# Substitutions in a nanobody directed at a ribonuclease P protein

A surface that mixes exposed hydrophobic side chains with many lysines and arginines poses a twofold problem: a binder must cover the greasy patch while accommodating the positive charge around it. The site examined here, on the ribonuclease P protein component of Parcubacteria group bacterium ADurb.Bin016, was of this kind. All structures and effects on binding were computed, and none was measured.

Target sequence: MLKKQYHLTKKKDFNRLFKAAETKYYGKLIGVRVVTNGLNYNRFGFIVSRRYCRLATERNLIKRRLASIVKENLCKMVKGYDIVIVVIAPYSLLKFDDLQQELIKAWKKLKLIV

Starting nanobody (VHH, 126 residues): QVQLQESGGGLVQAGGSLRLSCAASGGTEDLYIFAWFRQAPGKAREFAAGIFTIFNITDYEDSVKGRFTISRDNAKNTMYLQMNSLKPEDTAVYYCAAGDWTGSDDFSKRSLYDYWGKGTQVTVSS

In silico complex, binder last:
């Protein structure tokens, strides 16, 4: 379970990221946007829209999968960033291993993992 | 002070096309979700198409999917709805709407949109 301190929850924090984020990744399954936050830890937001996951249960499951992958990699990540991860593929394509592989690839490209 | 102005509505024969425009002005820099809703005679105002501009994510009501395309020109602060293969049941007043992103997973909800245009009539004759 990803601890609450590692979640983006406030509207102002999402809006700051949306305005300021210059570093981004778009893959087949997910998009990622990143901005510096001035903290000594990272914070994560997850966007899973009804466009890609029609059922609320599907959206919650995918959010939990993404949070689990983040938790497993926290210690390896460069600190001090707010990060939004957005799903851009239909639910049927969002298998755990494929999400994990693409997230690690995205984080390496964004220089968030050494 | 956000203002939205629709244009491009009118009368068209079934099978035809129209392109609606929605020009936005007045403090639009924090508006990230945009939509077209439509209200047919005697019916509730219902979602037709929406866009989350940050990730360019679009969504459509099932009856218009594949025929309608929502897009946005950020430089001109203008949203478009390209409507192809029009049917008489597409006859409605079309409203553009805008809001900031509030974390919602469902862009079809009217409550997400704080700003609304006055609407433009689309009439599709058989």

Residues were numbered sequentially along each chain, without an antibody numbering scheme. The target presented Phe14 and Phe18 on a helix and Ile47, Val84 and Val86 on strands, along with a basic loop carrying Arg50, Arg51 and Arg54. In each round, substitutions were made in the best binder so far, termed the working design, and the variant was compared with it.

## Round 1: I54Y

Binder Ile54, in CDR2, lay against target Phe18 and Arg33 and formed a backbone hydrogen bond with the latter. I54Y rendered the binder less potent in the prediction and was discarded. No reliable pose emerged, so the cause was uncertain, but a phenol ring may have been too bulky for this space.

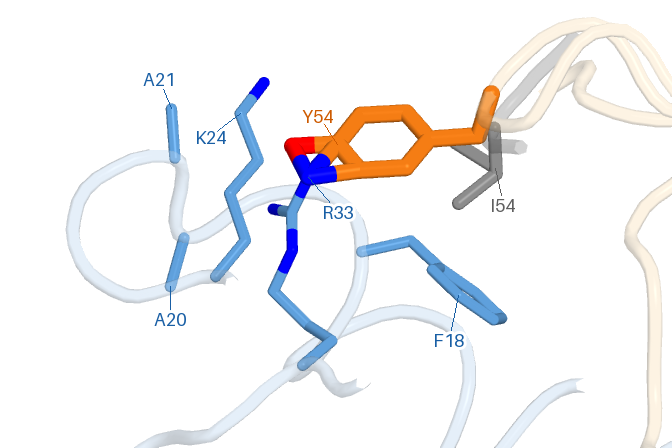
I54Y is shown with target Phe18 and Arg33, with the old side chain gray, the new one orange and target residues blue, as in all close-ups. Here and below, any dashes link polar atoms that lie close in one sampled model; the description keeps to bonds found in a majority of the models.

## Round 2: I54W/F55Y

This round changed Ile54 together with its neighbor Phe55, which rested on target Tyr26, Arg33, Ile47, Val84 and Val86. The I54W/F55Y variant, set against the working design, was a weaker predicted binder and was dropped. Its placement on the target was unresolved. Tryptophan may have crowded position 54, or the added hydroxyl may have suited the largely nonpolar strand surface poorly.

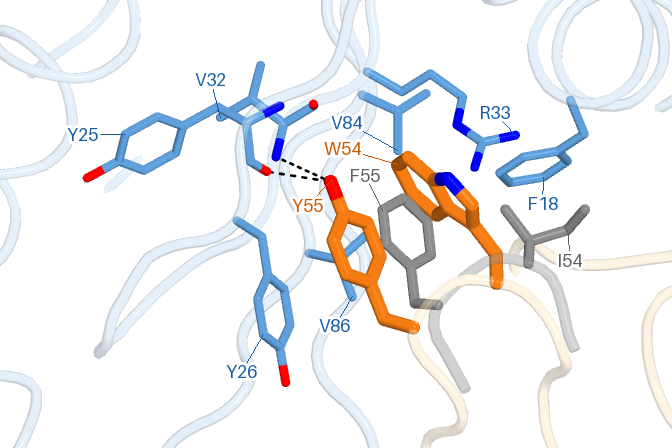
I54W/F55Y is shown with target Phe18, Tyr26, Arg33, Val84 and Val86.

## Round 3: F52L/D100Y

Binder Phe52 (CDR2) contacted target Phe18 and Ile47, and Asp100 (CDR3) formed a salt bridge with target Lys11. Following F52L/D100Y, the modelled complex was less stable, and the starting design was retained. No dependable geometry was obtained. The pair removed both an aromatic ring and a complementary charge, and either loss could have mattered.

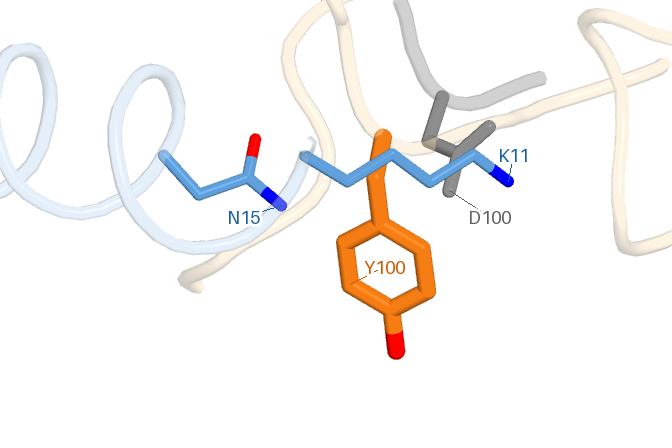
D100Y is shown with target Lys11 and Asn15.

## Round 4: D100E

Here Asp100, the partner of target Lys11, was lengthened by one methylene. When introduced into this binder, D100E improved predicted binding and was carried forward. Glu100 kept the salt bridge, lay along the Lys11 side chain and gained a hydrogen bond to target Asn15. The extra reach probably let the same charge engage more of the helix.

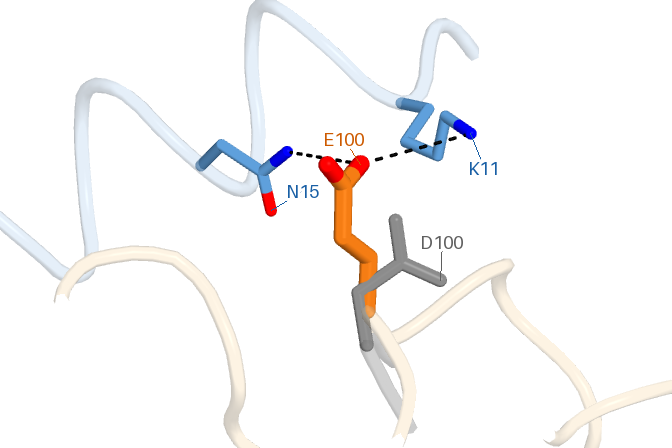
D100E is shown with target Lys11 and Asn15.

## Round 5: I54V

In the working design, Ile54 touched target Phe18 and retained its backbone hydrogen bond to Arg33. Introduced into the binder, I54V gave an improved predicted affinity and joined D100E. Val54 preserved these interactions, while binder Thr58 gained a backbone hydrogen bond to target Arg51 and binder Asp59 came to rest against that arginine. A smaller β-branched residue may have let CDR2 settle closer, consistent with the poorer results for aromatic rings here.

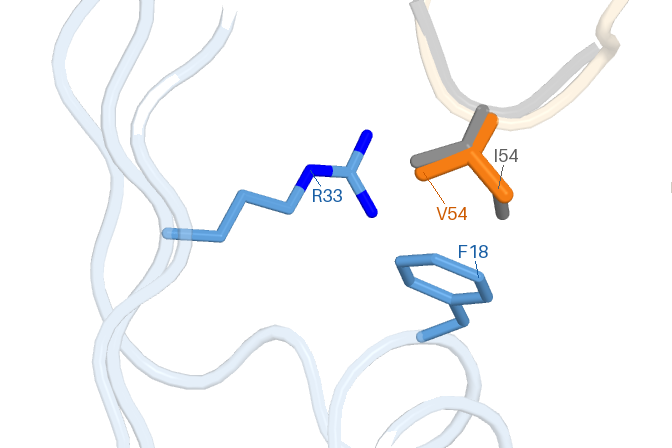
I54V is shown with target Phe18 and Arg33.

## Round 6: F52Y/V54D/S108H

Binder Phe52 and Val54 both leaned on target Phe18, with Phe52 also reaching Ile47, whereas Ser108 in CDR3 only grazed Arg50. F52Y/V54D/S108H rendered the binder far less potent by prediction and was rejected. The variant could not be placed with confidence. A carboxylate and a hydroxyl beside Phe18 would be costly to strip of water, although no single substitution could be blamed.

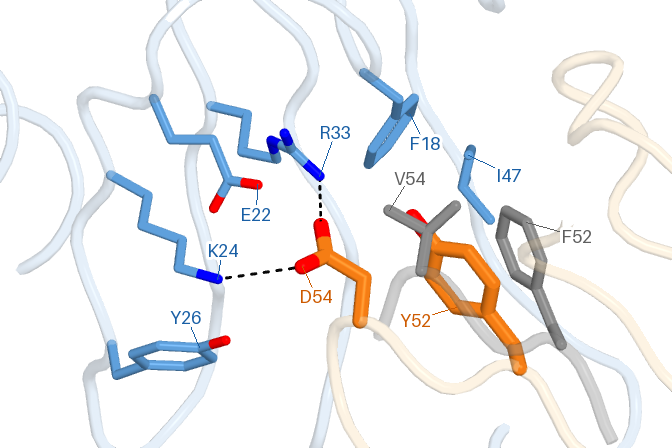
F52Y and V54D are shown with target Phe18, Arg33 and Ile47.

## Round 7: S108R

Binder Ser108, at the fringe of target Arg50, was next changed alone. The S108R variant was a roughly equivalent binder in the prediction, and the working design stood. Arg108 lay against Arg50, bringing like charges together. Binder Asp59 lost its salt bridges to target Arg50 and Arg54, and binder Glu61 lost its pairing with Arg50. The added contact may have offset these losses, or such exposed ion pairs may have contributed little.

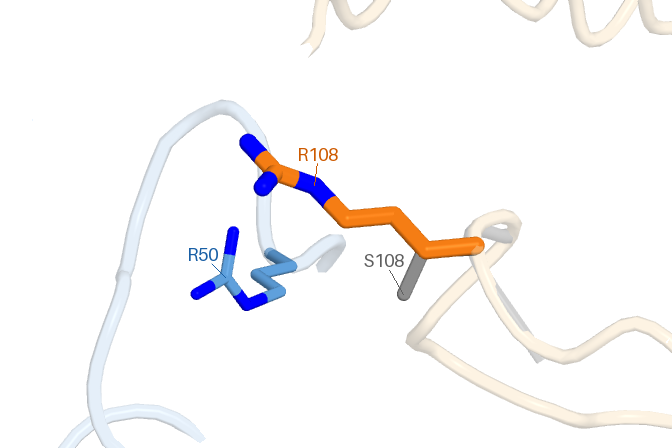
S108R is shown with target Arg50.

## Round 8: Y32I/F52L

Binder Tyr32 (CDR1) and Phe52 both bordered target Phe18, and Phe52 also met Ile47. Following Y32I/F52L, the complex was predicted to be far less stable, and the pair was abandoned. No trustworthy pose was available to inspect. Both replacements were hydrophobic, suggesting that ring shape or size mattered around Phe18 for at least one of these positions.

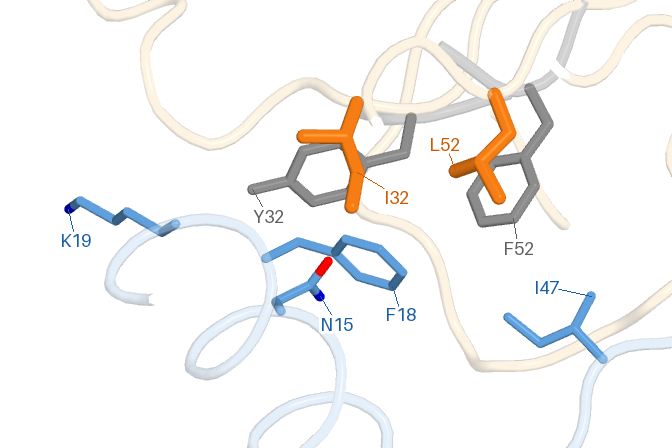
Y32I/F52L is shown with target Asn15, Phe18, Lys19 and Ile47.

## Round 9: F52T

This substitution isolated Phe52, which spanned target Phe18 and Ile47. When introduced into this binder, F52T impaired computed binding and was not kept. Thr52 made no persistent contact with the target. CDR3 contacts also shifted: Trp101 left target Phe14, Thr102 met Lys11 and Phe14, and Glu100 exchanged its Lys11 salt bridge for a hydrogen bond to Asn15. Threonine was probably too short to cover the patch that the ring had occupied.

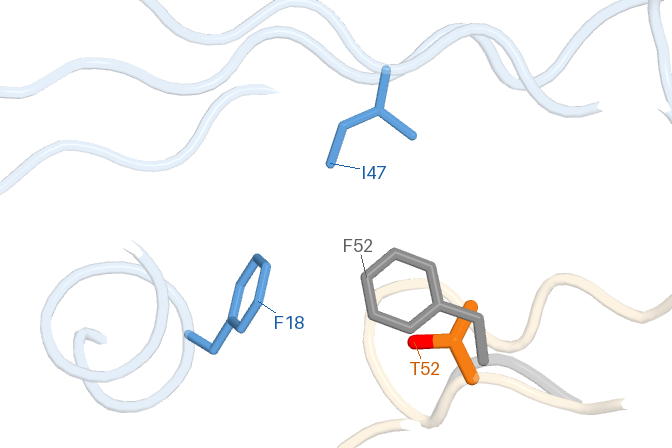
F52T is shown with target Phe18 and Ile47.

## Round 10: D30L/Y32I/I57M

Binder Asp30 (CDR1) was paired with target Lys19, Tyr32 touched Phe18, and Ile57 (CDR2) lay against Arg51 and Tyr52. Introduced together, D30L/Y32I/I57M gave a severely compromised predicted affinity, so the working design was unchanged.

Leu30 made only nonpolar contact with Lys19, Ile32 still reached Phe18, and Met57 moved from Arg51 toward target Val86 while keeping Tyr52. Binder Phe55 shifted from Val84 toward target Gly31 and Val32, and salt bridges to Arg50 and Arg54 were lost. The loss of a polar partner for Lys19, the missing ring and the displacement of CDR2 were all plausible contributors.

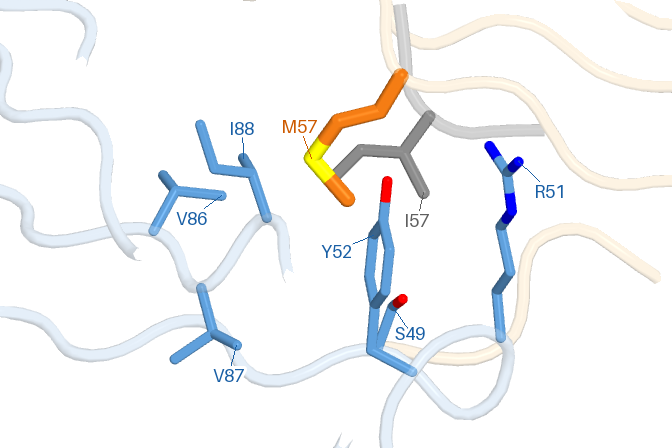
I57M is shown with target Arg51, Tyr52 and Val86.

## Round 11: D59Y

Binder Asp59, in CDR2, formed salt bridges with target Arg50 and Arg54 and touched Arg51. D59Y rendered the binder less potent in the model and was set aside. Tyr59 kept only the Arg51 contact, while binder Glu61 parted from Arg50 and binder Asp105 from Val48. An acid probably suited this basic loop better than a bulky neutral ring. Because the same salt bridges had been lost without evident cost in round 7, their absence was unlikely to be the whole explanation.

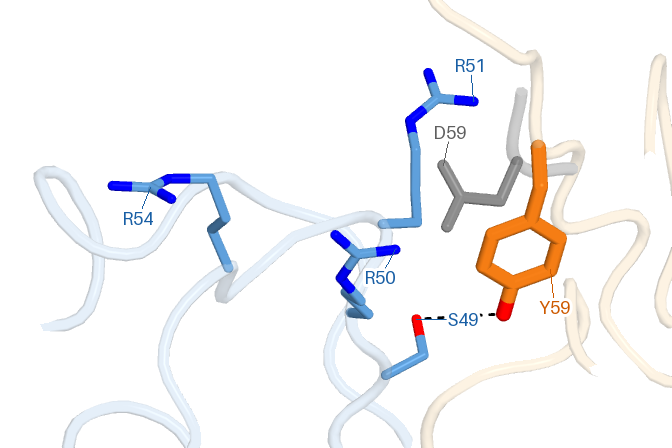
D59Y is shown with target Arg50, Arg51 and Arg54.

## Round 12: F55L/D106S/S108Y

Binder Phe55 covered the target strands at Tyr26, Arg33, Ile47, Val84 and Val86. In CDR3, Asp106 formed a salt bridge with target Arg50, which Ser108 brushed. The F55L/D106S/S108Y variant was a much weaker predicted binder and was not pursued. Its binding mode remained undefined. Reduced coverage of the strands and loss of the acid were both reasonable, but unseparated, explanations.

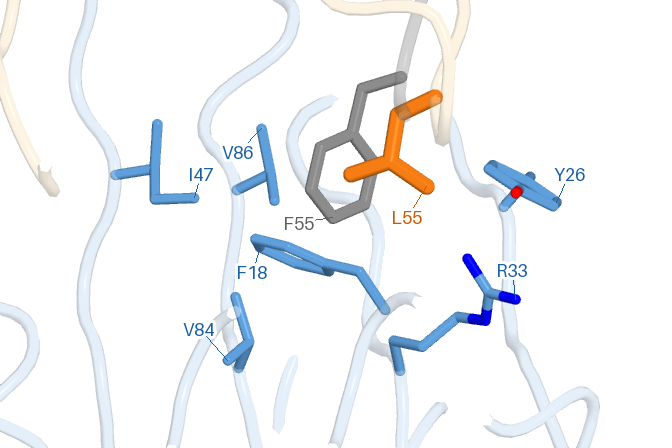
F55L is shown with target Tyr26, Arg33, Ile47, Val84 and Val86.

## Round 13: D30N/W101F

Binder Asp30 formed a salt bridge with target Lys19, and Trp101 in CDR3 sat against Phe14, Phe18 and Ile47. Following D30N/W101F, the modelled complex was far more stable, and this variant became the working design.

Asn30 hydrogen-bonded to Lys19 and touched target Asn15, so a neutral amide could stand in for the acid. Phe101 retained the hydrophobic partners of tryptophan, and binder Asp105 gained a hydrogen bond to the backbone of target Val48. The smaller ring may have seated CDR3 more snugly, but the gain could be credited only to the pair.

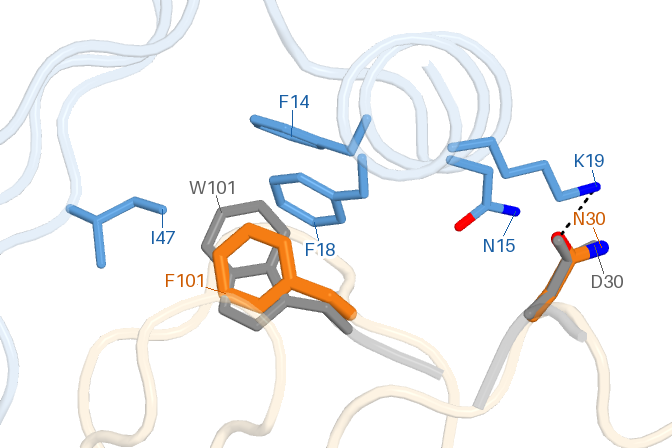
D30N/W101F is shown with target Phe14, Asn15, Phe18, Lys19 and Ile47.

## Round 14: T58Q/T102N/F107W

Binder Thr58 formed a backbone hydrogen bond with target Arg51, Thr102 touched Lys11, and Phe107 only skimmed Ser49. When introduced into this binder, T58Q/T102N/F107W improved predicted binding, and all three were retained.

Gln58 and Asn102 kept the contacts of their predecessors, Trp107 made fuller contact with Ser49, and binder Asp59 settled against Arg50. Closer coverage of the target loop may have helped, although the contacts did not single out a cause. Glu100 lost its salt bridge to Lys11, indicating that this ion pair was dispensable in the new context.

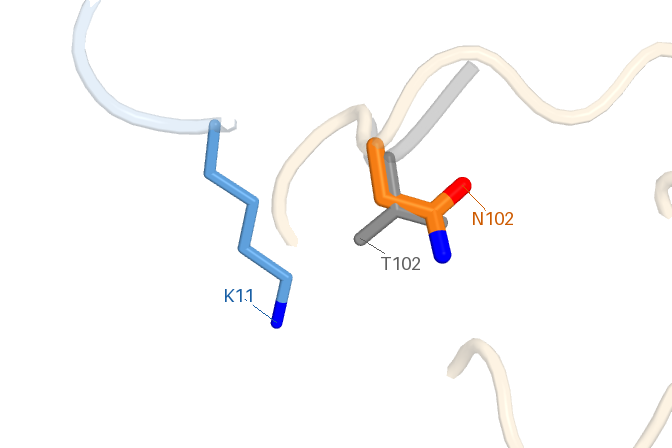
T102N is shown with target Lys11.

## Round 15: F101L/D105Y

Binder Phe101 contacted target Phe14, Phe18 and Ile47. Asp105 lay against Val48 and Arg59, hydrogen-bonded to the Val48 backbone, formed a salt bridge with Lys63 and made a main-chain hydrogen bond with Arg50. Introduced into the binder, F101L/D105Y gave a greatly compromised predicted affinity and was rejected.

Leu101 no longer reached Phe14, and Tyr105 kept only the main-chain bond. CDR2 was also affected, as Val54 lost its hydrogen bond to Arg33 and Phe55 left Val84. New contacts from binder Asn102 to target Thr9 and Phe14 did not compensate. Both substitutions probably weakened the anchoring of CDR3, in unknown proportions.

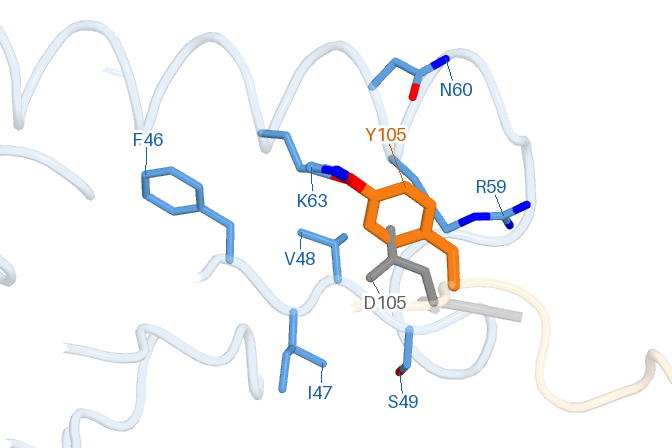
D105Y is shown with target Val48, Arg59 and Lys63.

## Round 16: F55E/D59V/G103A

Binder Phe55 now rested on target Arg33, Val84 and Val86, while Asp59 engaged Arg50, Arg51 and Arg54. Gly103 in CDR3 lay just within reach of Phe14 and Lys63. F55E/D59V/G103A rendered the binder far less potent in the prediction and was discarded. No credible pose was found. Placing an acid over the valines and a hydrophobe among the arginines presumably mismatched both surfaces, and alanine may also have constrained the loop.

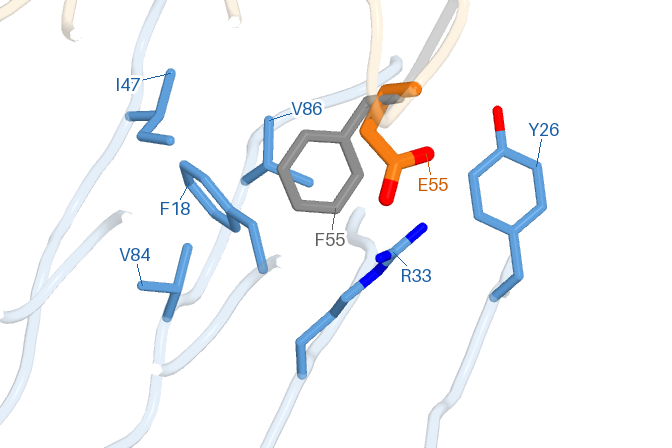
F55E, with the variant laid onto the earlier design's pose, is shown with target Arg33, Val84 and Val86.

## The resulting design

The best design was that of round 14, carrying D30N/I54V/T58Q/D100E/W101F/T102N/F107W. It was predicted to bind far better than the starting nanobody, with a confidently modelled interface.

Final sequence: QVQLQESGGGLVQAGGSLRLSCAASGGTENLYIFAWFRQAPGKAREFAAGIFTVFNIQDYEDSVKGRFTISRDNAKNTMYLQMNSLKPEDTAVYYCAAGEFNGSDDWSKRSLYDYWGKGTQVTVSS

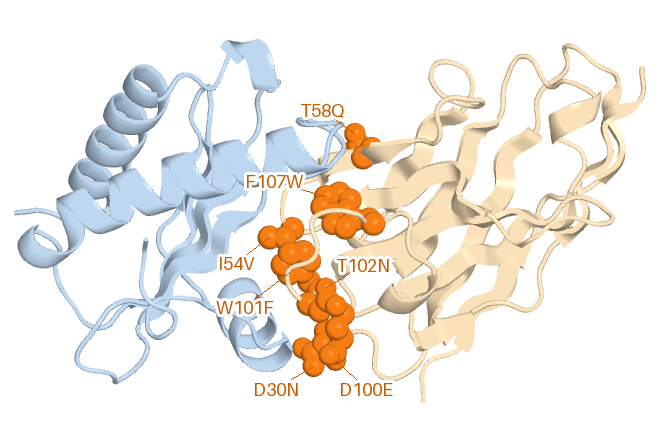
The whole final complex is shown with the target pale blue, the binder pale orange and side chains that differ from the start as orange spheres.

## What the predictions favored at this site

The predictions favored a close-fitting aromatic cover for target Phe14, Phe18 and Ile47, supplied by binder Tyr32, Phe52 and Phe101, with Phe55 over Val84 and Val86. Every variant that replaced one of these rings with a nonaromatic residue fared worse, although only position 52 was tested alone. Larger was not necessarily better, since position 54 preferred a compact valine to isoleucine or tyrosine.

Around this core, the predictions favored keeping acids at binder position 59, facing the arginine loop, and at 105, beside target Arg59 and Lys63, together with the backbone hydrogen bonds to target Arg33, Val48, Arg50 and Arg51. Asp106 also remained paired with Arg50, but its contribution was not isolated. Along the helix, glutamate was preferred to aspartate at position 100, and neutral asparagine served at position 30, so not every lysine needed a salt bridge. The changes to avoid were bulk at 54, loss of the central rings, acids over the hydrophobic patch, and large neutral residues in place of Asp59 or Asp105.